Scientist: What catches my eye on this target is an exposed aspartate on a strand, with more acid on either side and a greasy patch nearby. The target is a fascin domain-containing protein from Photorhabdus, possibly one domain of it, and the binder is a nanobody.
Target: MALSEHTIALMADNGLYLSRFSQGKINYIQAGRYTLGTSSRYVMTLFDAYTIALRADNGLYLSRVARPGGNYIEAATLEVDASSTFTVEDVDDNVIALKADNGKYLTRLSIKGINYIKPDKTNMDGFCHFRLITLLE
Starting nanobody: QVQLQESGGGLVQAGGSLRLSCVASGRPFSSLNFVWFRQAPGKERKFVAAILSSSPFYAESVKGRFTISRDNAKNTVHLQMNSLKPEDTAVYYCHSADGREREEYWGKGTQVTVSS

This is the structural model for those sequences.
Amino acid sequence: MALSEHTIALMADNGLYLSRFSQGKINYIQAGRYTLGTSSRYVMTLFDAYTIALRADNGLYLSRVARPGGNYIEAATLEVDASSTFTVEDVDDNVIALKADNGKYLTRLSIKGINYIKPDKTNMDGFCHFRLITLLE
Amino acid sequence: QVQLQESGGGLVQAGGSLRLSCVASGRPFSSLNFVWFRQAPGKERKFVAAILSSSPFYAESVKGRFTISRDNAKNTVHLQMNSLKPEDTAVYYCHSADGREREEYWGKGTQVTVSS
């Protein structure tokens, strides 16, 4: 059962917000916006001291999704399931890492100049670091 | 193993303040996330506040009155409770987990009693 819900943003190591970017019916999460707008806001559900889900501005939860090019984090599921829950690890003051259901860390990865967030790192590094920003409303 | 010990509870009049502490031992403190819960007699344990990394989160009923913080040098999490109300009367529990180990830890609790 959920303990609480809170509105947050996440900033990647490149100083850009994790944001929803629509490409047809696919809603990729990319470290791609310089300013904080609605597509960079998430309702974080806290289930316990380390388990969260993140609901994007389109009402869908961030999830691990398998695509021909590998696994992506997308705003894709209506309900919370294993693919949409993440384990939070503390890294530094207001900096966290997130581990997906496949046991790998969410990482910024540039593909043809686009900074996708992918659940691809077995060993945490700086590309897996997200600054956690608490938002009012 | 992590051991959690709460302190700072007691009896206080409505409008007063208390500062709870939770000291963690047995593992690096900085790898842990912390949650305060409270349980009134005959009631379910309820979320009060969490600190993920250094980011605080609060139940609506305590926003603006309670402040959670951590002091990594002293391996301690604090809950500053201001403007206390009789409805805040409960046993307060410190809870922690290590997401890497998927292990959860609980303190034994500290009693807070707010008289009118």
That aspartate is the target's D90. What meets it?

Colleague: In the starting model, S53 in CDR2 hydrogen-bonds to D90, and framework R70 forms a salt bridge with it. R100 in CDR3 lies against the target's E89, while F57 in CDR2 covers H6, M44 and L132. Everything we say about structure or binding here is computed inference, not observation.

Scientist: Start in CDR2. Do S to F at position 55 and F to L at position 57 together raise binding?

Colleague: They don't; the pair is predicted to lower it. S55 had hydrogen-bonded to the target's N94. F55 instead lies against L132, I133 and T134, and L57 keeps H6 and M44 but loses L132. Phenylalanine's side chain can't hydrogen-bond, which may be part of the cost, though the two changes can't be separated. The starting design remains the working design.

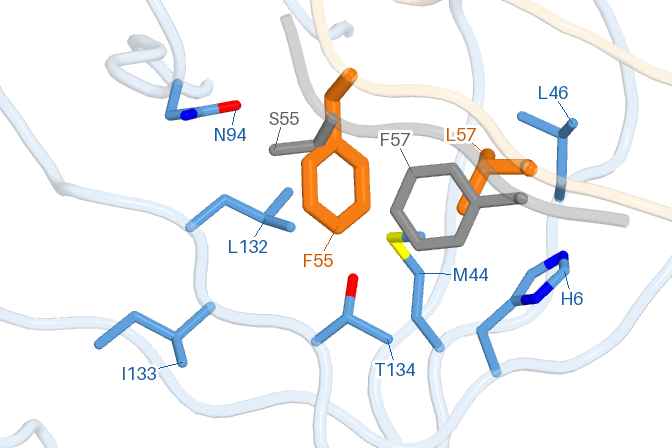
S to F at position 55 and F to L at position 57, with the old side chains gray, the new ones orange, and target residues including H6, M44, N94 and L132 blue. Each close-up shows one of several predicted models, with close polar atoms joined by dashes; only those that persist from model to model count as bonds in the text.

Scientist: Will the target be bound less tightly after S to R at position 53, also in CDR2?

Colleague: Yes, far less tightly by prediction. S53 bonded to D90 and to the backbone of the target's D92. The model can't place R53 with confidence, so there are no new contacts to read. Positive charge should suit these acids, so charge doesn't explain the loss; the much larger side chain might. S53 stays.

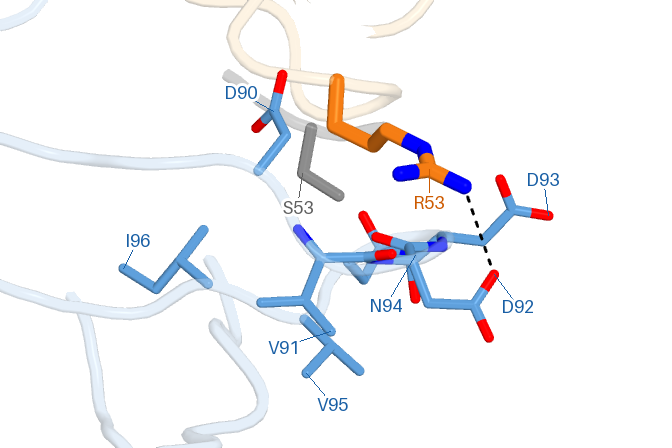
S to R at position 53, with target residues D90 through I96.

Scientist: Consider R to E at position 102, in CDR3. Does it raise, lower, or preserve binding to the target?

Colleague: Lowers it, by a large predicted margin. R102 rested on the target's Y50, and E102 has no reliable modelled position. The likely problem is charge: this swaps a positive group for a negative one near an acidic surface that includes D48 and E89. R102 stays in the working design.

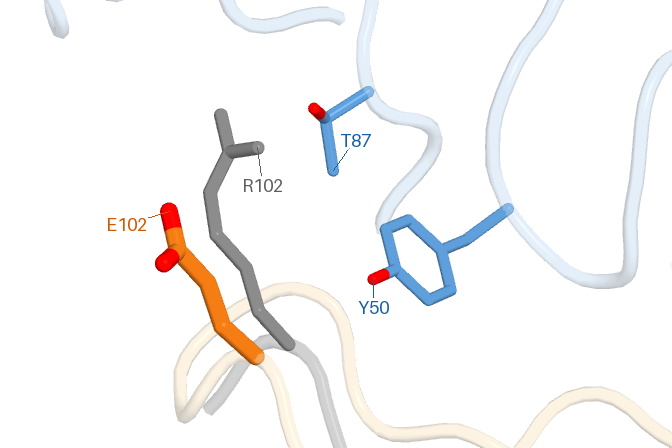
R to E at position 102, with target residues Y50 and T87.

Scientist: Is the D to S variant at position 98, in CDR3, a weaker or stronger partner for the target?

Colleague: Apparently neither; predicted binding is about the same. Both D98 and S98 make only marginal contact with the target's Y50, so there is little here to gain or lose. The mutation isn't carried forward.

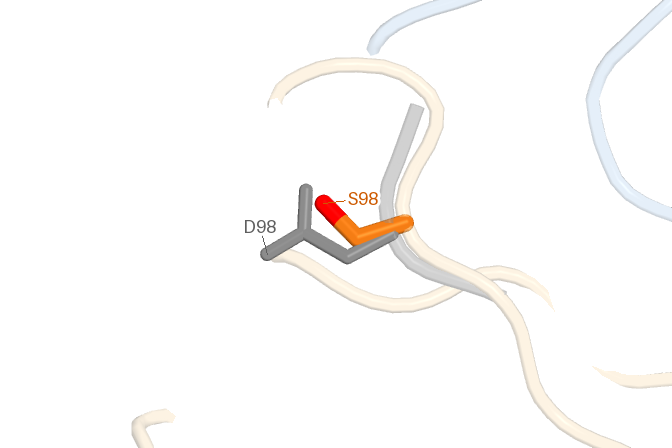
D to S at position 98, with no target residue close enough to be drawn.

Scientist: Before I put S to Y at position 53 with S to I at position 54 on the order sheet, tell me: does the pair hurt binding to the target?

Colleague: Yes, predicted binding suffers badly. The serines hydrogen-bonded to the target's D90, D92 and D93, and neither replacement gets a trustworthy placement. Isoleucine can't hydrogen-bond and tyrosine is far bulkier than serine, so either could contribute. Both serines stay.

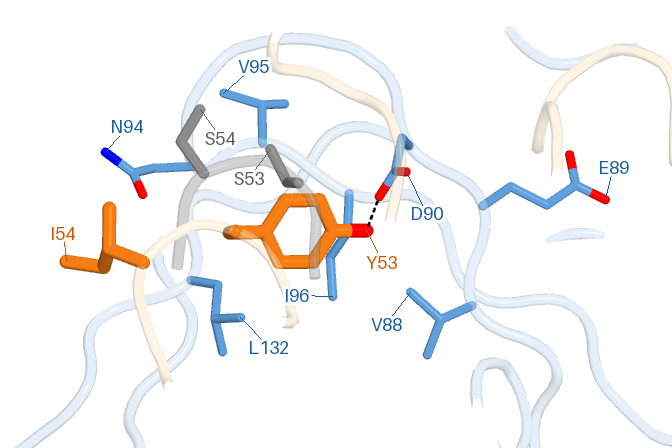
S to Y at position 53 and S to I at position 54, with target residues including E89, D90 and N94.

Scientist: Does L to I at position 52, in CDR2, raise binding?

Colleague: It does, according to the prediction. Both side chains lie against the target's L46, and F57 picks up T134. Leucine and isoleucine are equally greasy and differ only in shape, so the contacts give no firm reason. I52 joins the working design.

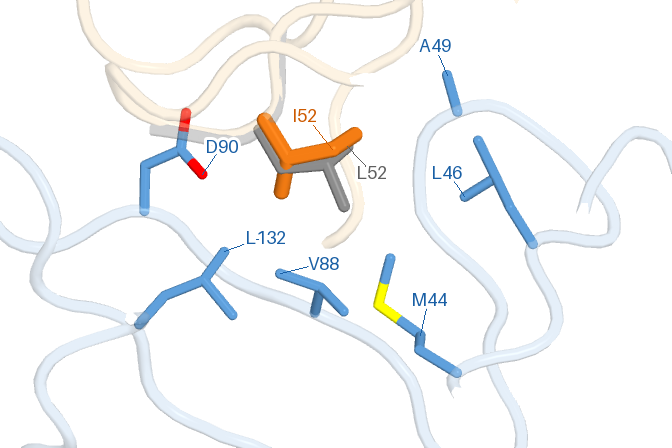
L to I at position 52, with target residues including M44, L46 and A49.

Scientist: With I52 in place, will the target be bound less tightly after S to Q at position 53 and D to S at position 98?

Colleague: No, more tightly, the model suggests. The side chain of Q53 hydrogen-bonds to the target's D90 and to the backbones of D92, N94 and V95, and it also covers N94, I96 and L132. Glutamine is longer than serine yet still polar, which probably helps. S98 was neutral alone in the starting design, so Q53 is the likelier source, though not a proven one. Both are carried forward.

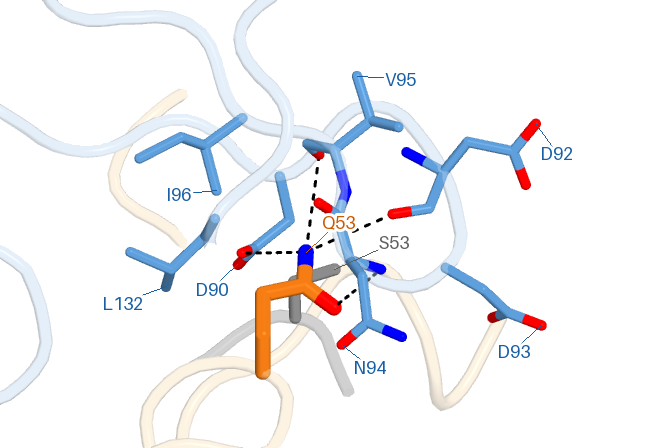
S to Q at position 53, with target residues including D90, D92, N94 and V95.

Scientist: Consider S to T at position 55. Does it raise, lower, or preserve binding to the target?

Colleague: Lowers it, and the predicted drop is large. The hydrogen bond from position 55 moves from the target's T134 to N94, and T55 gains L132. Meanwhile N33 and Q53 both lose their hydrogen bonds to D90. Threonine's small extra bulk may be enough to disturb the loop. S55 stays.

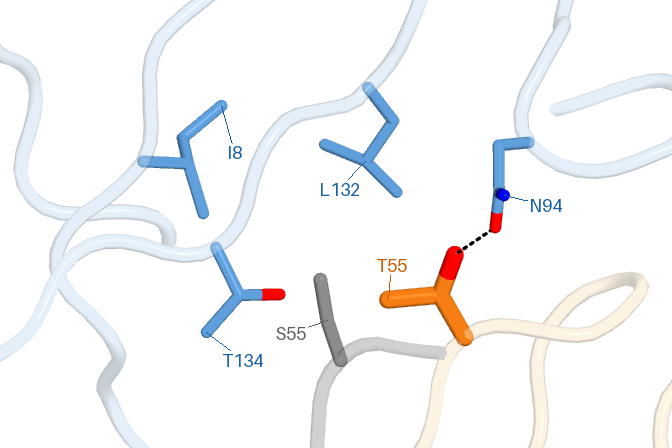
S to T at position 55, with target residues I8, N94, L132 and T134.

Scientist: Is the variant with S to N at position 98 and R to L at position 102 a weaker or stronger partner for the target?

Colleague: Much weaker, it appears from the prediction. N98 gains the target's Y50, but L102 has no lasting contact, the nanobody shifts, and N33 loses its bond to D90. Leucine lacks arginine's positive charge, a plausible handicap beside acids, but the pair doesn't isolate it. S98 and R102 stay.

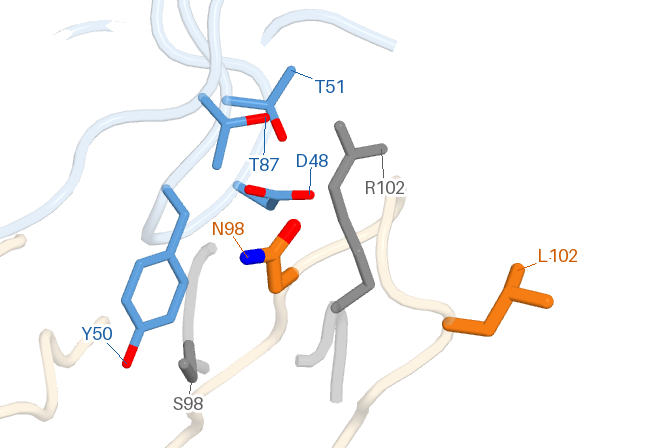
S to N at position 98 and R to L at position 102, the old binder laid onto the new pose, with target residues D48, Y50, T51 and T87.

Scientist: Before I put N to S at position 33, in CDR1, with P to G at position 56, in CDR2, on the order sheet, tell me: do they hurt binding to the target?

Colleague: Yes, predicted binding suffers severely. N33 hydrogen-bonded to D90 and to the backbone of the target's A49; S33 only touches A49. P56 held H6 through its own backbone and by packing, and G56 loses both. Serine is shorter than asparagine and glycine has no side chain, so either change could cost binding. Neither is kept.

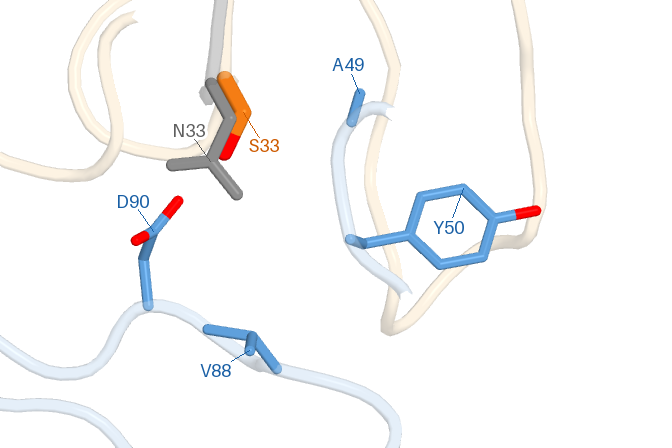
N to S at position 33, with target residues A49, Y50, V88 and D90.

Scientist: Does R to H at position 100, in CDR3, raise binding?

Colleague: It doesn't; it is predicted to lower it greatly. R100 had a salt bridge with the target's E89, and H100 can't be placed confidently. Histidine is shorter and mostly uncharged at neutral pH, so losing that charge pairing is a reasonable explanation. R100 stays.

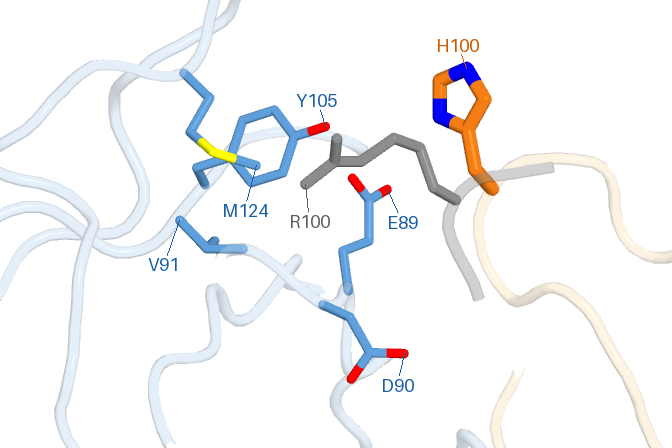
R to H at position 100, with target residues including E89, D90 and M124.

Scientist: Will the target be bound less tightly after I to L at position 52 and Q to T at position 53?

Colleague: Yes, less tightly, by a plain predicted margin. L52 only grazes the target's L46 and A49. T53 keeps a hydrogen bond to the backbone of N94 but loses those to D90, D92 and V95. Threonine is shorter than glutamine, which may explain the lost reach, though L52 may contribute too. The working design keeps I52 and Q53.

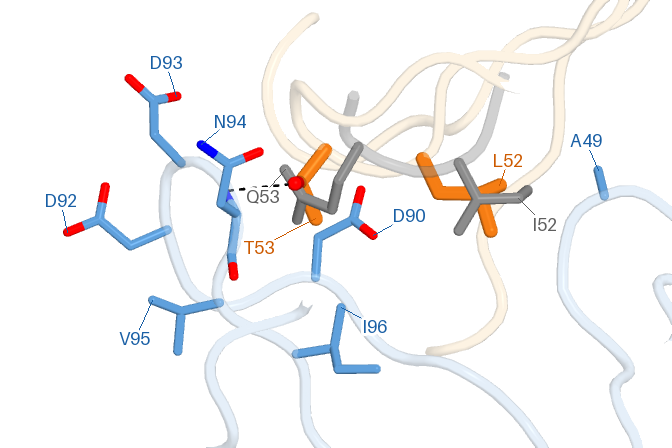
I to L at position 52 and Q to T at position 53, with target residues including A49, D90, D92 and N94.

Scientist: Consider F to P at position 57 with A to V at position 97, in CDR3. Do they raise, lower, or preserve binding to the target?

Colleague: They lower it, with a large predicted loss. F57 covered the target's S4, E5, H6, M44 and L46, while A97 sat against Y50. Neither new residue has a dependable position. Proline lacks the broad aromatic ring, a likely cost, but V97 could matter as well. F57 and A97 stay.

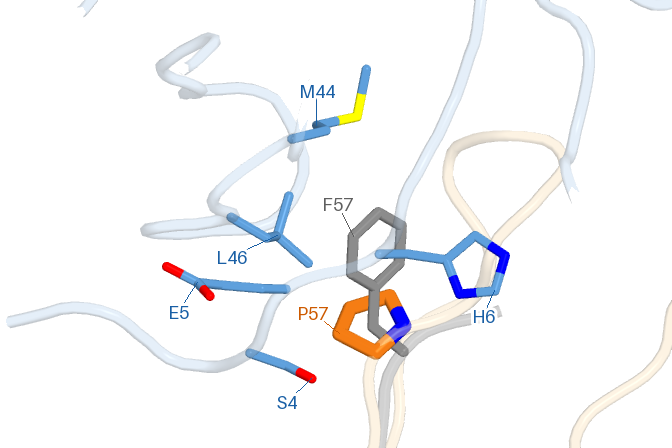
F to P at position 57, the variant laid onto the earlier design's pose, with target residues S4, E5, H6, M44 and L46.

Scientist: Is the variant with F to Y at position 57 and Y to N at position 58, both in CDR2, a weaker or stronger partner for the target?

Colleague: Weaker, it appears, and by a lot in the prediction. Y57 even gains a hydrogen bond to the target's T134. However, position 58 loses its backbone hydrogen bond to S4, and N33 and Q53 lose theirs to D90. One new bond evidently doesn't offset the rest, and the two mutations can't be told apart. The working design is unchanged.

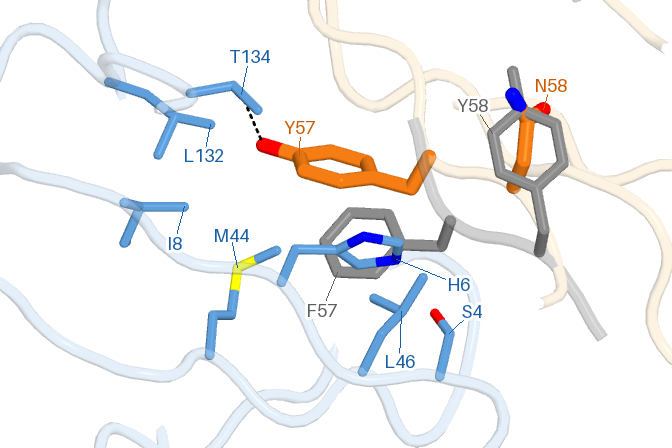
F to Y at position 57 and Y to N at position 58, with target residues including S4, H6, M44 and T134.

Scientist: Before I put I to L at position 52 with G to S at position 99, in CDR3, on the order sheet, tell me: do they hurt binding to the target?

Colleague: Yes, predicted binding falls sharply. L52 reaches the target's M44 and L46, and S99 hydrogen-bonds to D48, yet the whole nanobody shifts and N33 loses D90. Glycine is the smallest residue, so a side chain at 99 may force that shift. I52 and G99 stay.

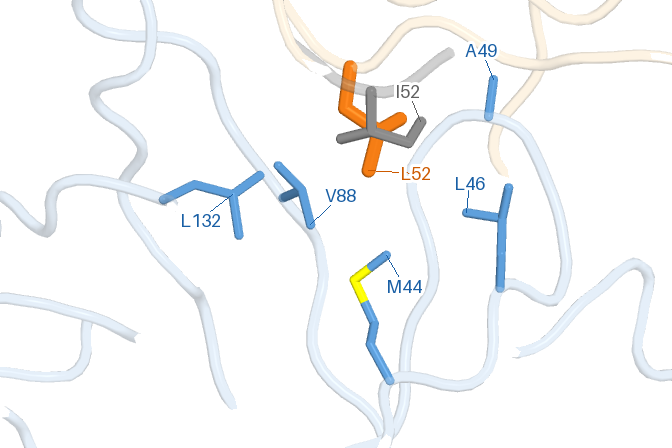
I to L at position 52, with target residues M44, L46, A49, V88 and L132.

Scientist: Do L to F at position 32, in CDR1, and S to G at position 54, in CDR2, raise binding?

Colleague: They do, by prediction, and both join the working design. The contacts don't explain why. F32 has no lasting contact, and G54 gives up a hydrogen bond to the target's N94. S31 and Q53 now lie against D90, but the hydrogen bonds to it from N33 and Q53 are gone. Similar losses accompanied poorer designs, so a contact tally alone can mislead.

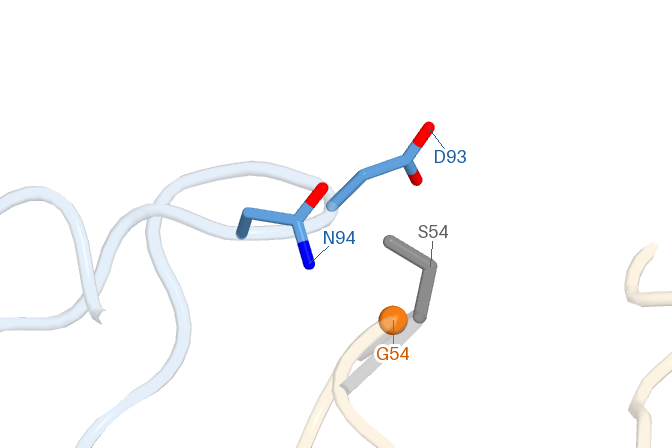
S to G at position 54, the old binder laid onto the new pose, with target residues D93 and N94.

Scientist: So where does the working design end up?

Colleague: This is the best of them all, predicted to bind far better than the start. It carries F32, I52, Q53, G54 and S98.
Final nanobody: QVQLQESGGGLVQAGGSLRLSCVASGRPFSSFNFVWFRQAPGKERKFVAAIIQGSPFYAESVKGRFTISRDNAKNTVHLQMNSLKPEDTAVYYCHSASGREREEYWGKGTQVTVSS

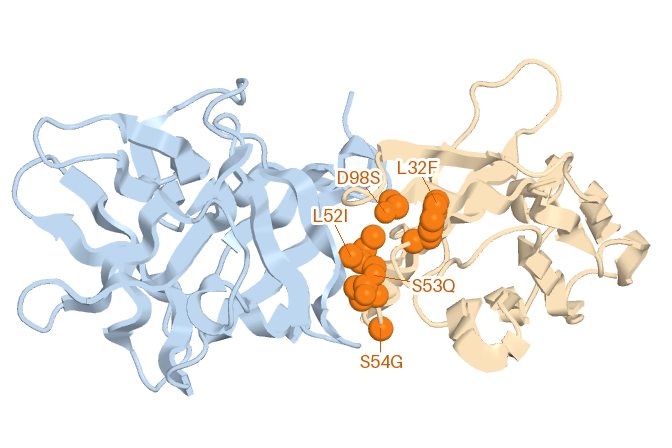
The whole final complex, target pale blue and binder pale orange, with the side chains that differ from the start as orange spheres.

Scientist: What does this target want from a binder, then?

Colleague: The predictions favor positive charge facing the acidic strand. R100 pairs with the target's E89 and D90 in the final model, and histidine there costs a lot. R102 bonds to T87; glutamate there is strongly disfavored, and leucine fared badly alongside another change.

For the greasy patch around H6, M44 and L132, they favor phenylalanine at 57. Leucine, proline and tyrosine all did worse, though each came with a second mutation. Isoleucine is preferred at 52, and asparagine at 33 looks worth keeping, with less certainty.

Beside D90, position 53 seems to want a polar side chain of middling length: glutamine did well, while arginine did badly alone and tyrosine and threonine did badly in pairs. Position 55 favors small serine, since even threonine hurts. Glycine at 54 is supported only together with F32. So avoid acid at 102, bulk at 53 or 55, and the loss of arginine at 100.